# How a nanobody reads the tyrosine face of a yeast homeodomain

The feature to look at first on this target is a tyrosine on a helix, with greasy side chains and lysines close by. A binder here has to satisfy both characters at once. The target is a homeobox domain-containing protein from the yeast Naumovozyma, and homeodomains are best known as DNA-binding folds. The binder is a nanobody. Everything below, shapes and binding effects alike, came out of computation; nobody measured it.

Target sequence: MLLQDSFNETSQDILNSSLSLFKKSLLLKQVYENYLYYRSRSPISKENKLLLENIFQKKPWLNTKEREFVAKSCGMSALQVRVWFINKRMRTKIK

Starting nanobody: QVQLVESGGGLVQAGGSLRLSCAASGATDSINVMTWFRQAPGKEREFVAAVILLFNLTTYLPSVKGRFTISRDNAKNTVYLQMSSLKPEDTAVYYCGGSTSLFGLTLEEVDYWGQGTQVTVSS

Predicted complex (target, then binder):
Amino acid sequence: MLLQDSFNETSQDILNSSLSLFKKSLLLKQVYENYLYYRSRSPISKENKLLLENIFQKKPWLNTKEREFVAKSCGMSALQVRVWFINKRMRTKIK
Amino acid sequence: QVQLVESGGGLVQAGGSLRLSCAASGATDSINVMTWFRQAPGKEREFVAAVILLFNLTTYLPSVKGRFTISRDNAKNTVYLQMSSLKPEDTAVYYCGGSTSLFGLTLEEVDYWGQGTQVTVSS
Repeated sequence: MLLQDSFNETSQDILNSSLSLFKKSLLLKQVYENYLYYRSRSPISKENKLLLENIFQKKPWLNTKEREFVAKSCGMSALQVRVWFINKRMRTKIK
Repeated sequence: QVQLVESGGGLVQAGGSLRLSCAASGATDSINVMTWFRQAPGKEREFVAAVILLFNLTTYLPSVKGRFTISRDNAKNTVYLQMSSLKPEDTAVYYCGGSTSLFGLTLEEVDYWGQGTQVTVSS
């Protein structure tokens, strides 16, 4: 699910809820701030992308410790690294 | 400065339909939410519907959901309220509001008001 689709779905759920108008307005601001935060972090730096690509060429599957090490090296969360590797394997048709 | 002008009000029998218009002029790029409120005699101004312009997200007062539709024409800086299945309790002065807040839905967040247009629904 794309980041924009997640924002639209969450926002519509808030608007369709029984919450007060004040609460709806407040939550929409918070959801939008989260959307902007993750949108700004979506482009991985060229240096980090090159590092991830080089690691992937040598080892397309990481264990938990390796994932945490790569995450620390790239300034990413371990979840972000896991997702990046999953998507890369899909694009290169590796299972 | 923004100016809002409502039109389309009038007298209609119960079960009928009306379409209200709210034309915006001036510094309209500053408006992020367009809202319809209504006020019946002796009552407080009540939220009816809103559109969050940047995302085209809409929300409605529960008692009008399914009967009223808010929409917009970006080319004309105009927002509409299509009212169907009108009831005597929908009788009120309908006000268009504009908020400069990105998600301003509350009465207190409305920065610009129109003059209002009377809607009267007879039984």

Numbering simply runs along each chain as shown. The tyrosine is target Tyr32. In the starting model, binder Phe55 (CDR2) and binder Leu102 and Phe103 (CDR3) packed against it. Binder Ile52, Leu57 and Thr59 sat on target Leu15, while binder Leu105 and Thr106 covered target Leu21. Binder Glu109 paired with target Lys29. Below, "the baseline" means the best design so far, and each candidate was built from it and compared with it.

## CDR2 position 57 and the polar side of CDR3

Following leucine 57 to threonine and serine 101 to glycine, this binder was predicted to bind the target much more weakly. Leu57 had packed on target Leu15, and Ser101 had made only slight contact with target Lys29. The model gave no reliable placement for the new residues. Threonine is smaller and more polar than leucine, which may have cost greasy contact, but the two mutations can't be separated. The baseline stayed put.

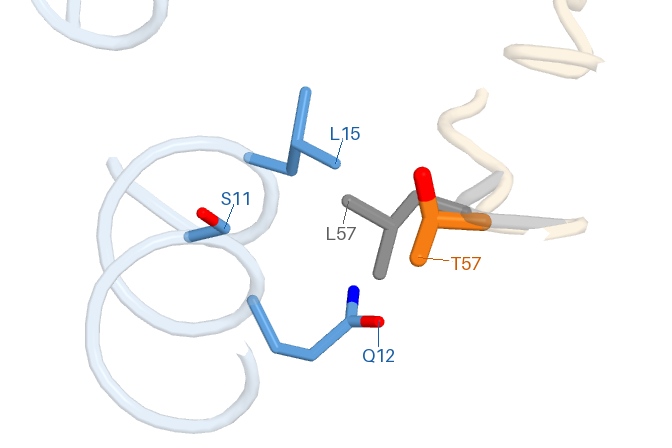
Leucine 57 to threonine, laid onto the earlier design's pose, with the old side chain gray, the new one orange and target Ser11, Gln12 and Leu15 blue. The close-ups each come from a single predicted structure, whose polar contacts are dashed; the discussion ignores those that don't recur across predictions.

Here's my read on serine 101 to lysine with glutamate 109 to alanine: probably a gain in affinity. That's surprising, because Glu109 had a hydrogen bond to target Ser25 and a salt bridge with target Lys29, and neither Lys101 nor Ala109 made a lasting contact. The contacts don't explain the gain, nor which mutation deserves it. Both were carried forward into the new baseline.

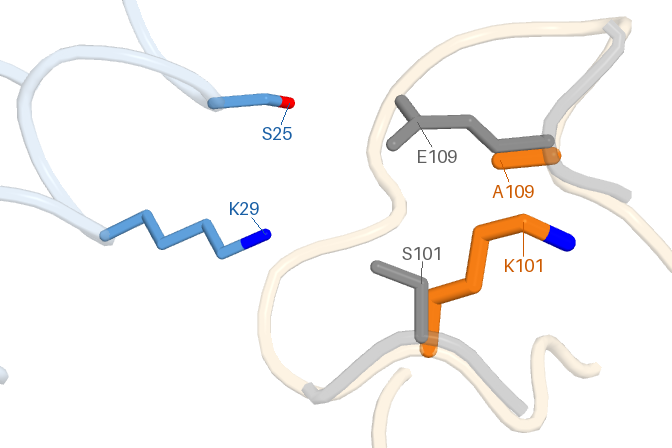
Glutamate 109 to alanine and serine 101 to lysine, near target Ser25 and Lys29.

## Both loops together

Entry note: the variant with isoleucine 52 to phenylalanine, leucine 54 to isoleucine, leucine 57 to arginine and lysine 101 to glutamate was predicted to bind the target far less tightly than the baseline. Ile52 and Leu57 had both packed on target Leu15, Leu54 had brushed target Tyr32, and Lys101 had no steady partner. No trustworthy pose came back. Arginine's charge is a plausible poor match for a leucine contact, though any of the four could have done the damage. The baseline was kept.

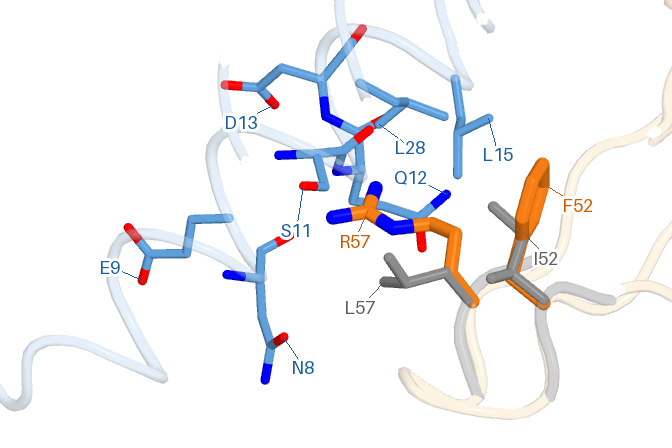
Leucine 57 to arginine and isoleucine 52 to phenylalanine, laid onto the earlier design's pose, with target Asn8, Glu9, Ser11, Gln12, Asp13, Leu15 and Leu28.

In silico, the affinity of the variant carrying phenylalanine 55 to leucine, threonine 59 to tyrosine, phenylalanine 103 to tyrosine and leucine 105 to alanine declined sharply relative to the baseline. Phe55 had packed on target Phe7 and Tyr32, and Phe103 on target Leu28, Lys29 and Tyr32. Thr59 had hydrogen-bonded to the backbone of target Leu15, and Leu105 had covered target Leu21. The new interface couldn't be read with confidence. Three of the mutations touched greasy contacts, and alanine in particular offers little surface, but the blame stays shared. This one was dropped.

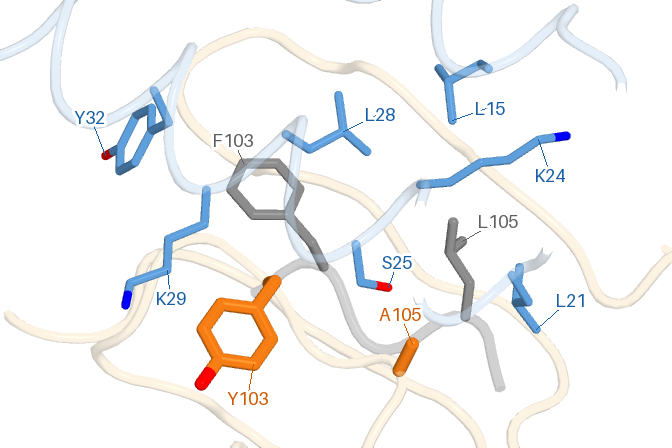
Phenylalanine 103 to tyrosine and leucine 105 to alanine, with target Leu15, Leu21, Lys24, Ser25, Leu28, Lys29 and Tyr32.

## CDR2 between Phe7 and Leu15

Following phenylalanine 55 to tyrosine and threonine 59 to aspartate, this binder was predicted to bind the target about as strongly as before. Tyr55 kept target Phe7 and Tyr32 and added Gln4. Asp59 still packed on target Leu15, and swapped its hydrogen bond there for a salt bridge with target Lys24. The new charge pairing may have offset the lost bond. With no clear gain, the baseline didn't change.

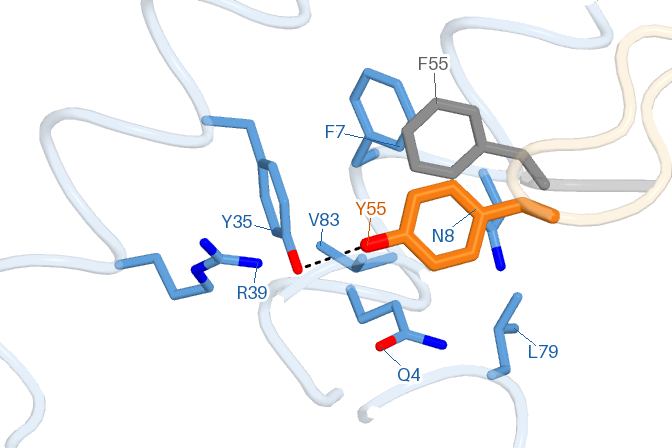
Phenylalanine 55 to tyrosine, with the old binder laid onto the new pose and target Gln4, Phe7, Asn8, Tyr35, Arg39, Leu79 and Val83.

Here's my read on threonine 59 to leucine: probably a loss in affinity. Leu59 still packed on target Leu15, but the hydrogen bond to that residue's backbone was gone. Leucine's side chain can't form one, which is the likeliest reason for the drop. Threonine stayed in the baseline.

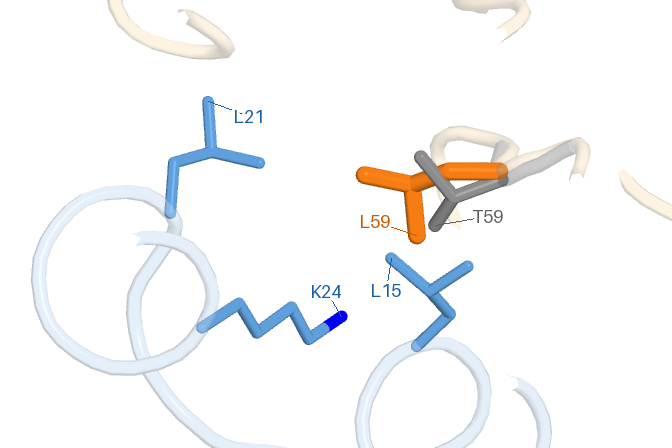
Threonine 59 to leucine, with the old binder laid onto the new pose and target Leu15, Leu21 and Lys24.

## The CDR3 contact with Tyr32

Entry note: the variant with threonine 59 to isoleucine and phenylalanine 103 to tryptophan was predicted to bind the target far less tightly than the baseline. Thr59 was giving up its hydrogen-bonding side chain again, while Phe103, which packed on target Leu28, Lys29 and Tyr32, was replaced by something bulkier. The model couldn't settle on a pose, so how the loss divides between them is unknown. The baseline held.

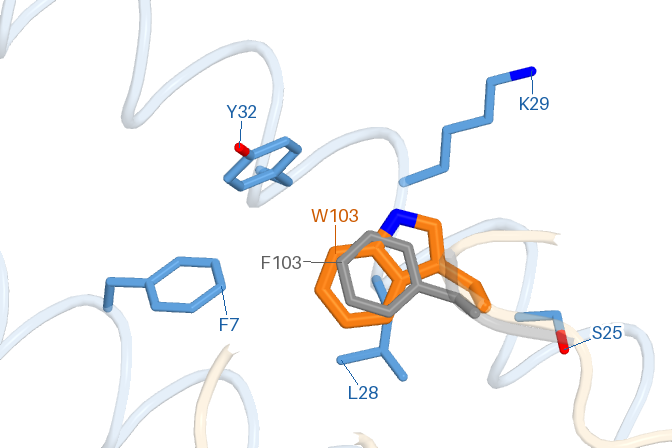
Phenylalanine 103 to tryptophan, laid onto the earlier design's pose, with target Phe7, Ser25, Leu28, Lys29 and Tyr32.

In silico, the affinity of the phenylalanine 103 to leucine variant declined sharply relative to the baseline. This was a single mutation, so the loss belongs to it. Phe103 had packed on target Leu28, Lys29 and Tyr32, with its backbone bonded to target Ser25; after the change, no dependable pose was left. Leucine is greasy but has no aromatic ring, and that is probably what was missed beside a tyrosine and a lysine. Phenylalanine stayed.

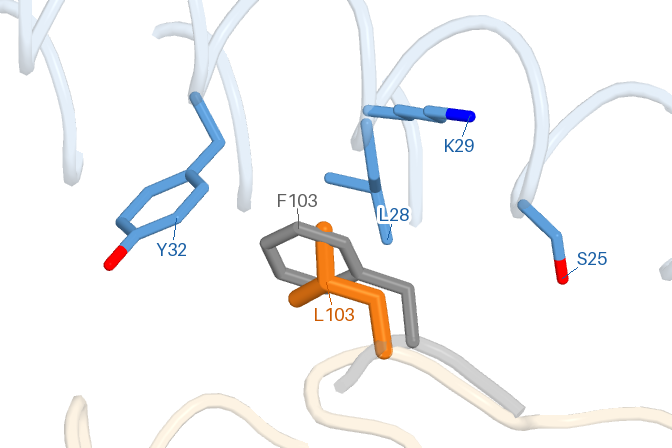
Phenylalanine 103 to leucine, with target Ser25, Leu28, Lys29 and Tyr32.

Following leucine 102 to phenylalanine, this binder was predicted to bind the target more weakly. Both side chains packed on target Tyr32, so the listed contacts don't account for the loss. The larger ring may simply fit less well. Leucine was retained.

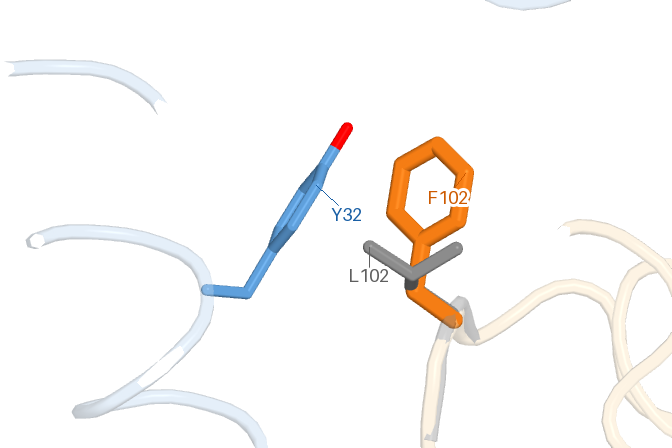
Leucine 102 to phenylalanine, with the old binder laid onto the new pose and target Tyr32.

## Back along CDR2

Here's my read on leucine 54 to phenylalanine, phenylalanine 55 to methionine, threonine 58 to serine and threonine 59 to valine: probably no real difference. Phe54 now packed on target Tyr32, while Met55 gave that residue up, keeping target Phe7 and adding Ser11. Residue 58 lost its backbone hydrogen bond to target Gln12, and Val59 lost the bond to Leu15 but still packed there. Leu57 picked up Gln12. Gains and losses seem to have roughly cancelled, and the baseline stood.

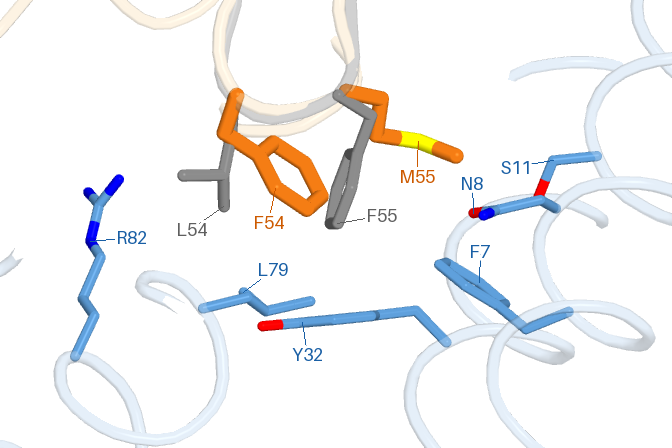
Phenylalanine 55 to methionine and leucine 54 to phenylalanine, with the old binder laid onto the new pose and target Phe7, Asn8, Ser11, Tyr32, Leu79 and Arg82.

Entry note: the leucine 57 to isoleucine variant was predicted to bind the target less tightly than the baseline. Both residues packed on target Leu15, and they are equally greasy, so the contacts give no reason. A difference in side-chain shape is the most one could suggest. Leucine remained.

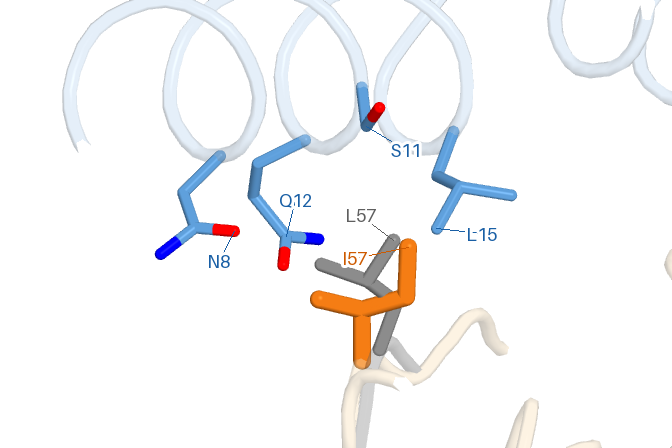
Leucine 57 to isoleucine, with target Asn8, Ser11, Gln12 and Leu15.

## The CDR3 tip and its neighbors

In silico, the affinity of the phenylalanine 103 to tyrosine variant declined relative to the baseline. Tyr103 kept every contact, including the backbone bond to target Ser25, and even packed on that serine, while Leu54 gained target Tyr32. The added hydroxyl may be unwelcome in a mostly greasy contact, but nothing in the contacts proves it. The baseline kept phenylalanine.

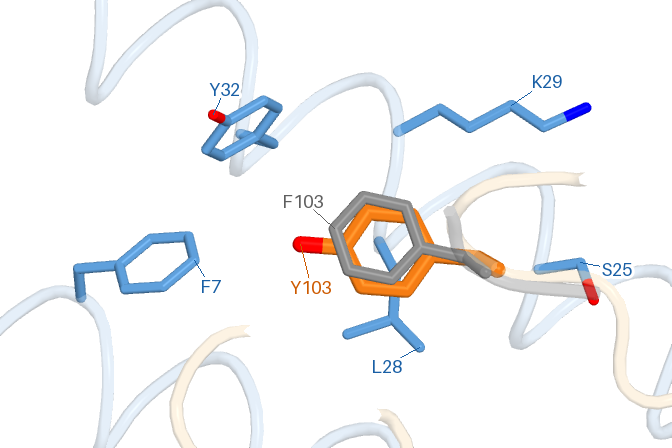
Phenylalanine 103 to tyrosine, with target Phe7, Ser25, Leu28, Lys29 and Tyr32.

Following leucine 54 to glutamate, leucine 57 to glycine, threonine 100 to lysine and threonine 106 to glutamate, this binder was predicted to bind the target more strongly. Glu54 hydrogen-bonded to and packed on target Tyr32. Gly57 only grazed target Gln12 and Leu15, Lys100 had no steady contact, and Glu106 covered target Leu21 and Phe22 as threonine had. Around them, Phe55 traded Tyr32 for Ser11 and Leu15, Thr59 added a hydrogen bond to Lys24, and binder Lys65 lost one to Asn16. The smaller glycine may have made room for Phe55 to shift, but the credit can't be divided. All four entered the new baseline.

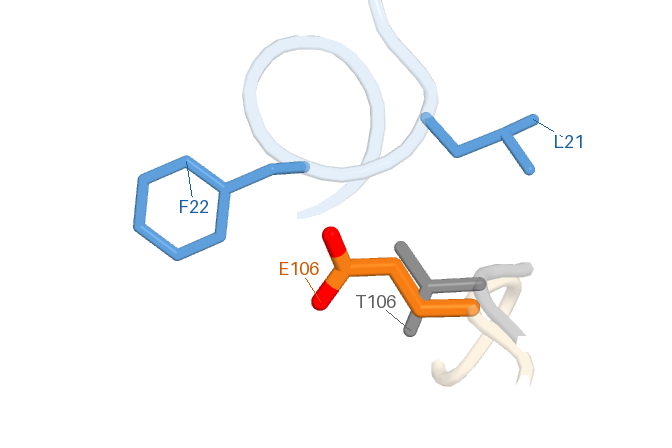
Threonine 106 to glutamate, with target Leu21 and Phe22.

Here's my read on glutamate 106 to tryptophan: probably a large loss in affinity. Glu106 had packed on target Leu21 and Phe22, so a big aromatic might look at home there. Yet no believable pose emerged, and tryptophan's bulk is the likely problem. Glutamate stayed.

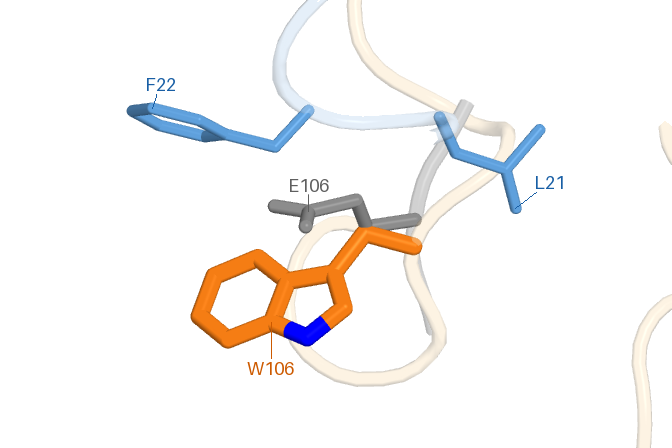
Glutamate 106 to tryptophan, laid onto the earlier design's pose, with target Leu21 and Phe22.

## The CDR2 tip, residues 54 and 55

Entry note: the glutamate 54 to leucine variant was predicted to bind the target more tightly than the baseline. Glu54 had bonded to and packed on target Tyr32; Leu54 dropped the hydrogen bond but packed on both Tyr32 and Phe7. An uncharged, greasy side chain probably suits those two rings better. This restored the starting residue at 54, now in a changed setting, and became the baseline.

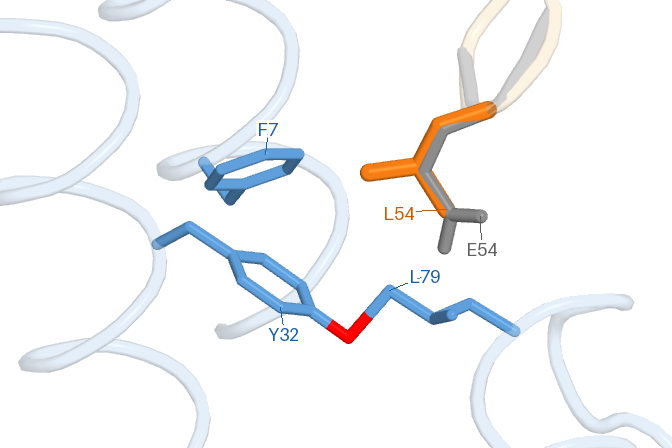
Glutamate 54 to leucine, with the old binder laid onto the new pose and target Phe7, Tyr32 and Leu79.

In silico, the affinity of the variant with leucine 54 to tyrosine and phenylalanine 55 to isoleucine declined sharply relative to the baseline. Tyr54 kept target Phe7 and Tyr32, but Ile55 held only Phe7, where Phe55 had also reached Ser11 and Leu15. Isoleucine's smaller side chain may explain the lost contact, though the pair was tested together. The baseline was unchanged.

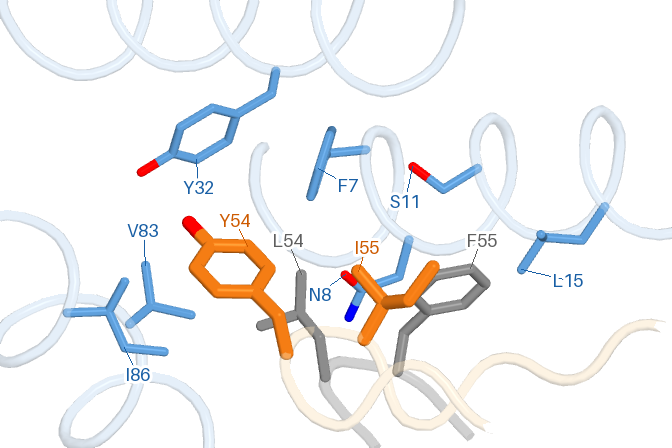
Phenylalanine 55 to isoleucine and leucine 54 to tyrosine, with target Phe7, Asn8, Ser11, Leu15, Tyr32, Val83 and Ile86.

## What this target wants from a binder

The best design overall was therefore the one with leucine restored at 54. It differs from the start by glycine 57, lysines 100 and 101, glutamate 106 and alanine 109. It was predicted to bind far better than the start, with moderate confidence in its modelled interface.

Final nanobody: QVQLVESGGGLVQAGGSLRLSCAASGATDSINVMTWFRQAPGKEREFVAAVILLFNGTTYLPSVKGRFTISRDNAKNTVYLQMSSLKPEDTAVYYCGGSKKLFGLELEAVDYWGQGTQVTVSS

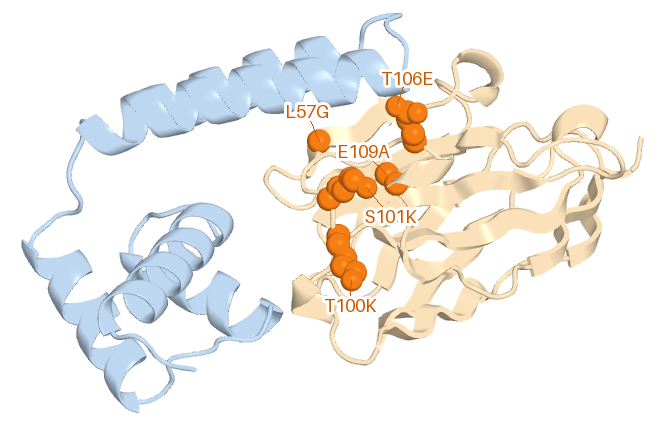
The whole final complex, target pale blue and binder pale orange, with the side chains that differ from the start as orange spheres.

The predictions favor a greasy core with a few well-placed polar contacts. Position 103 carries the clearest lesson: keep phenylalanine against target Leu28, Lys29 and Tyr32, since tyrosine alone cost affinity and leucine alone cost much more. Leucine was favored over phenylalanine at 102, and over glutamate at 54 in the final setting. At 55, a large side chain reaching Phe7 looks useful; tyrosine and methionine held level in combinations, while leucine and isoleucine appeared only in combinations that failed.

Threonine at 59 is a sound default, as it both packs on Leu15 and hydrogen-bonds. Leucine alone was worse there, although aspartate and valine got by in company. Position 57 depends on its surroundings: leucine beat isoleucine early on, yet glycine arrived within a winning group. At 106, glutamate is favored and tryptophan is best avoided.

Some advice must stay tentative. Lysine 101 and alanine 109 came in together, and lysine 100 came in with three other mutations, so their separate worth is unknown. Isoleucine 52 and leucine 105 touch Leu15 and Leu21, but were changed only within failing groups; keeping them is the cautious choice.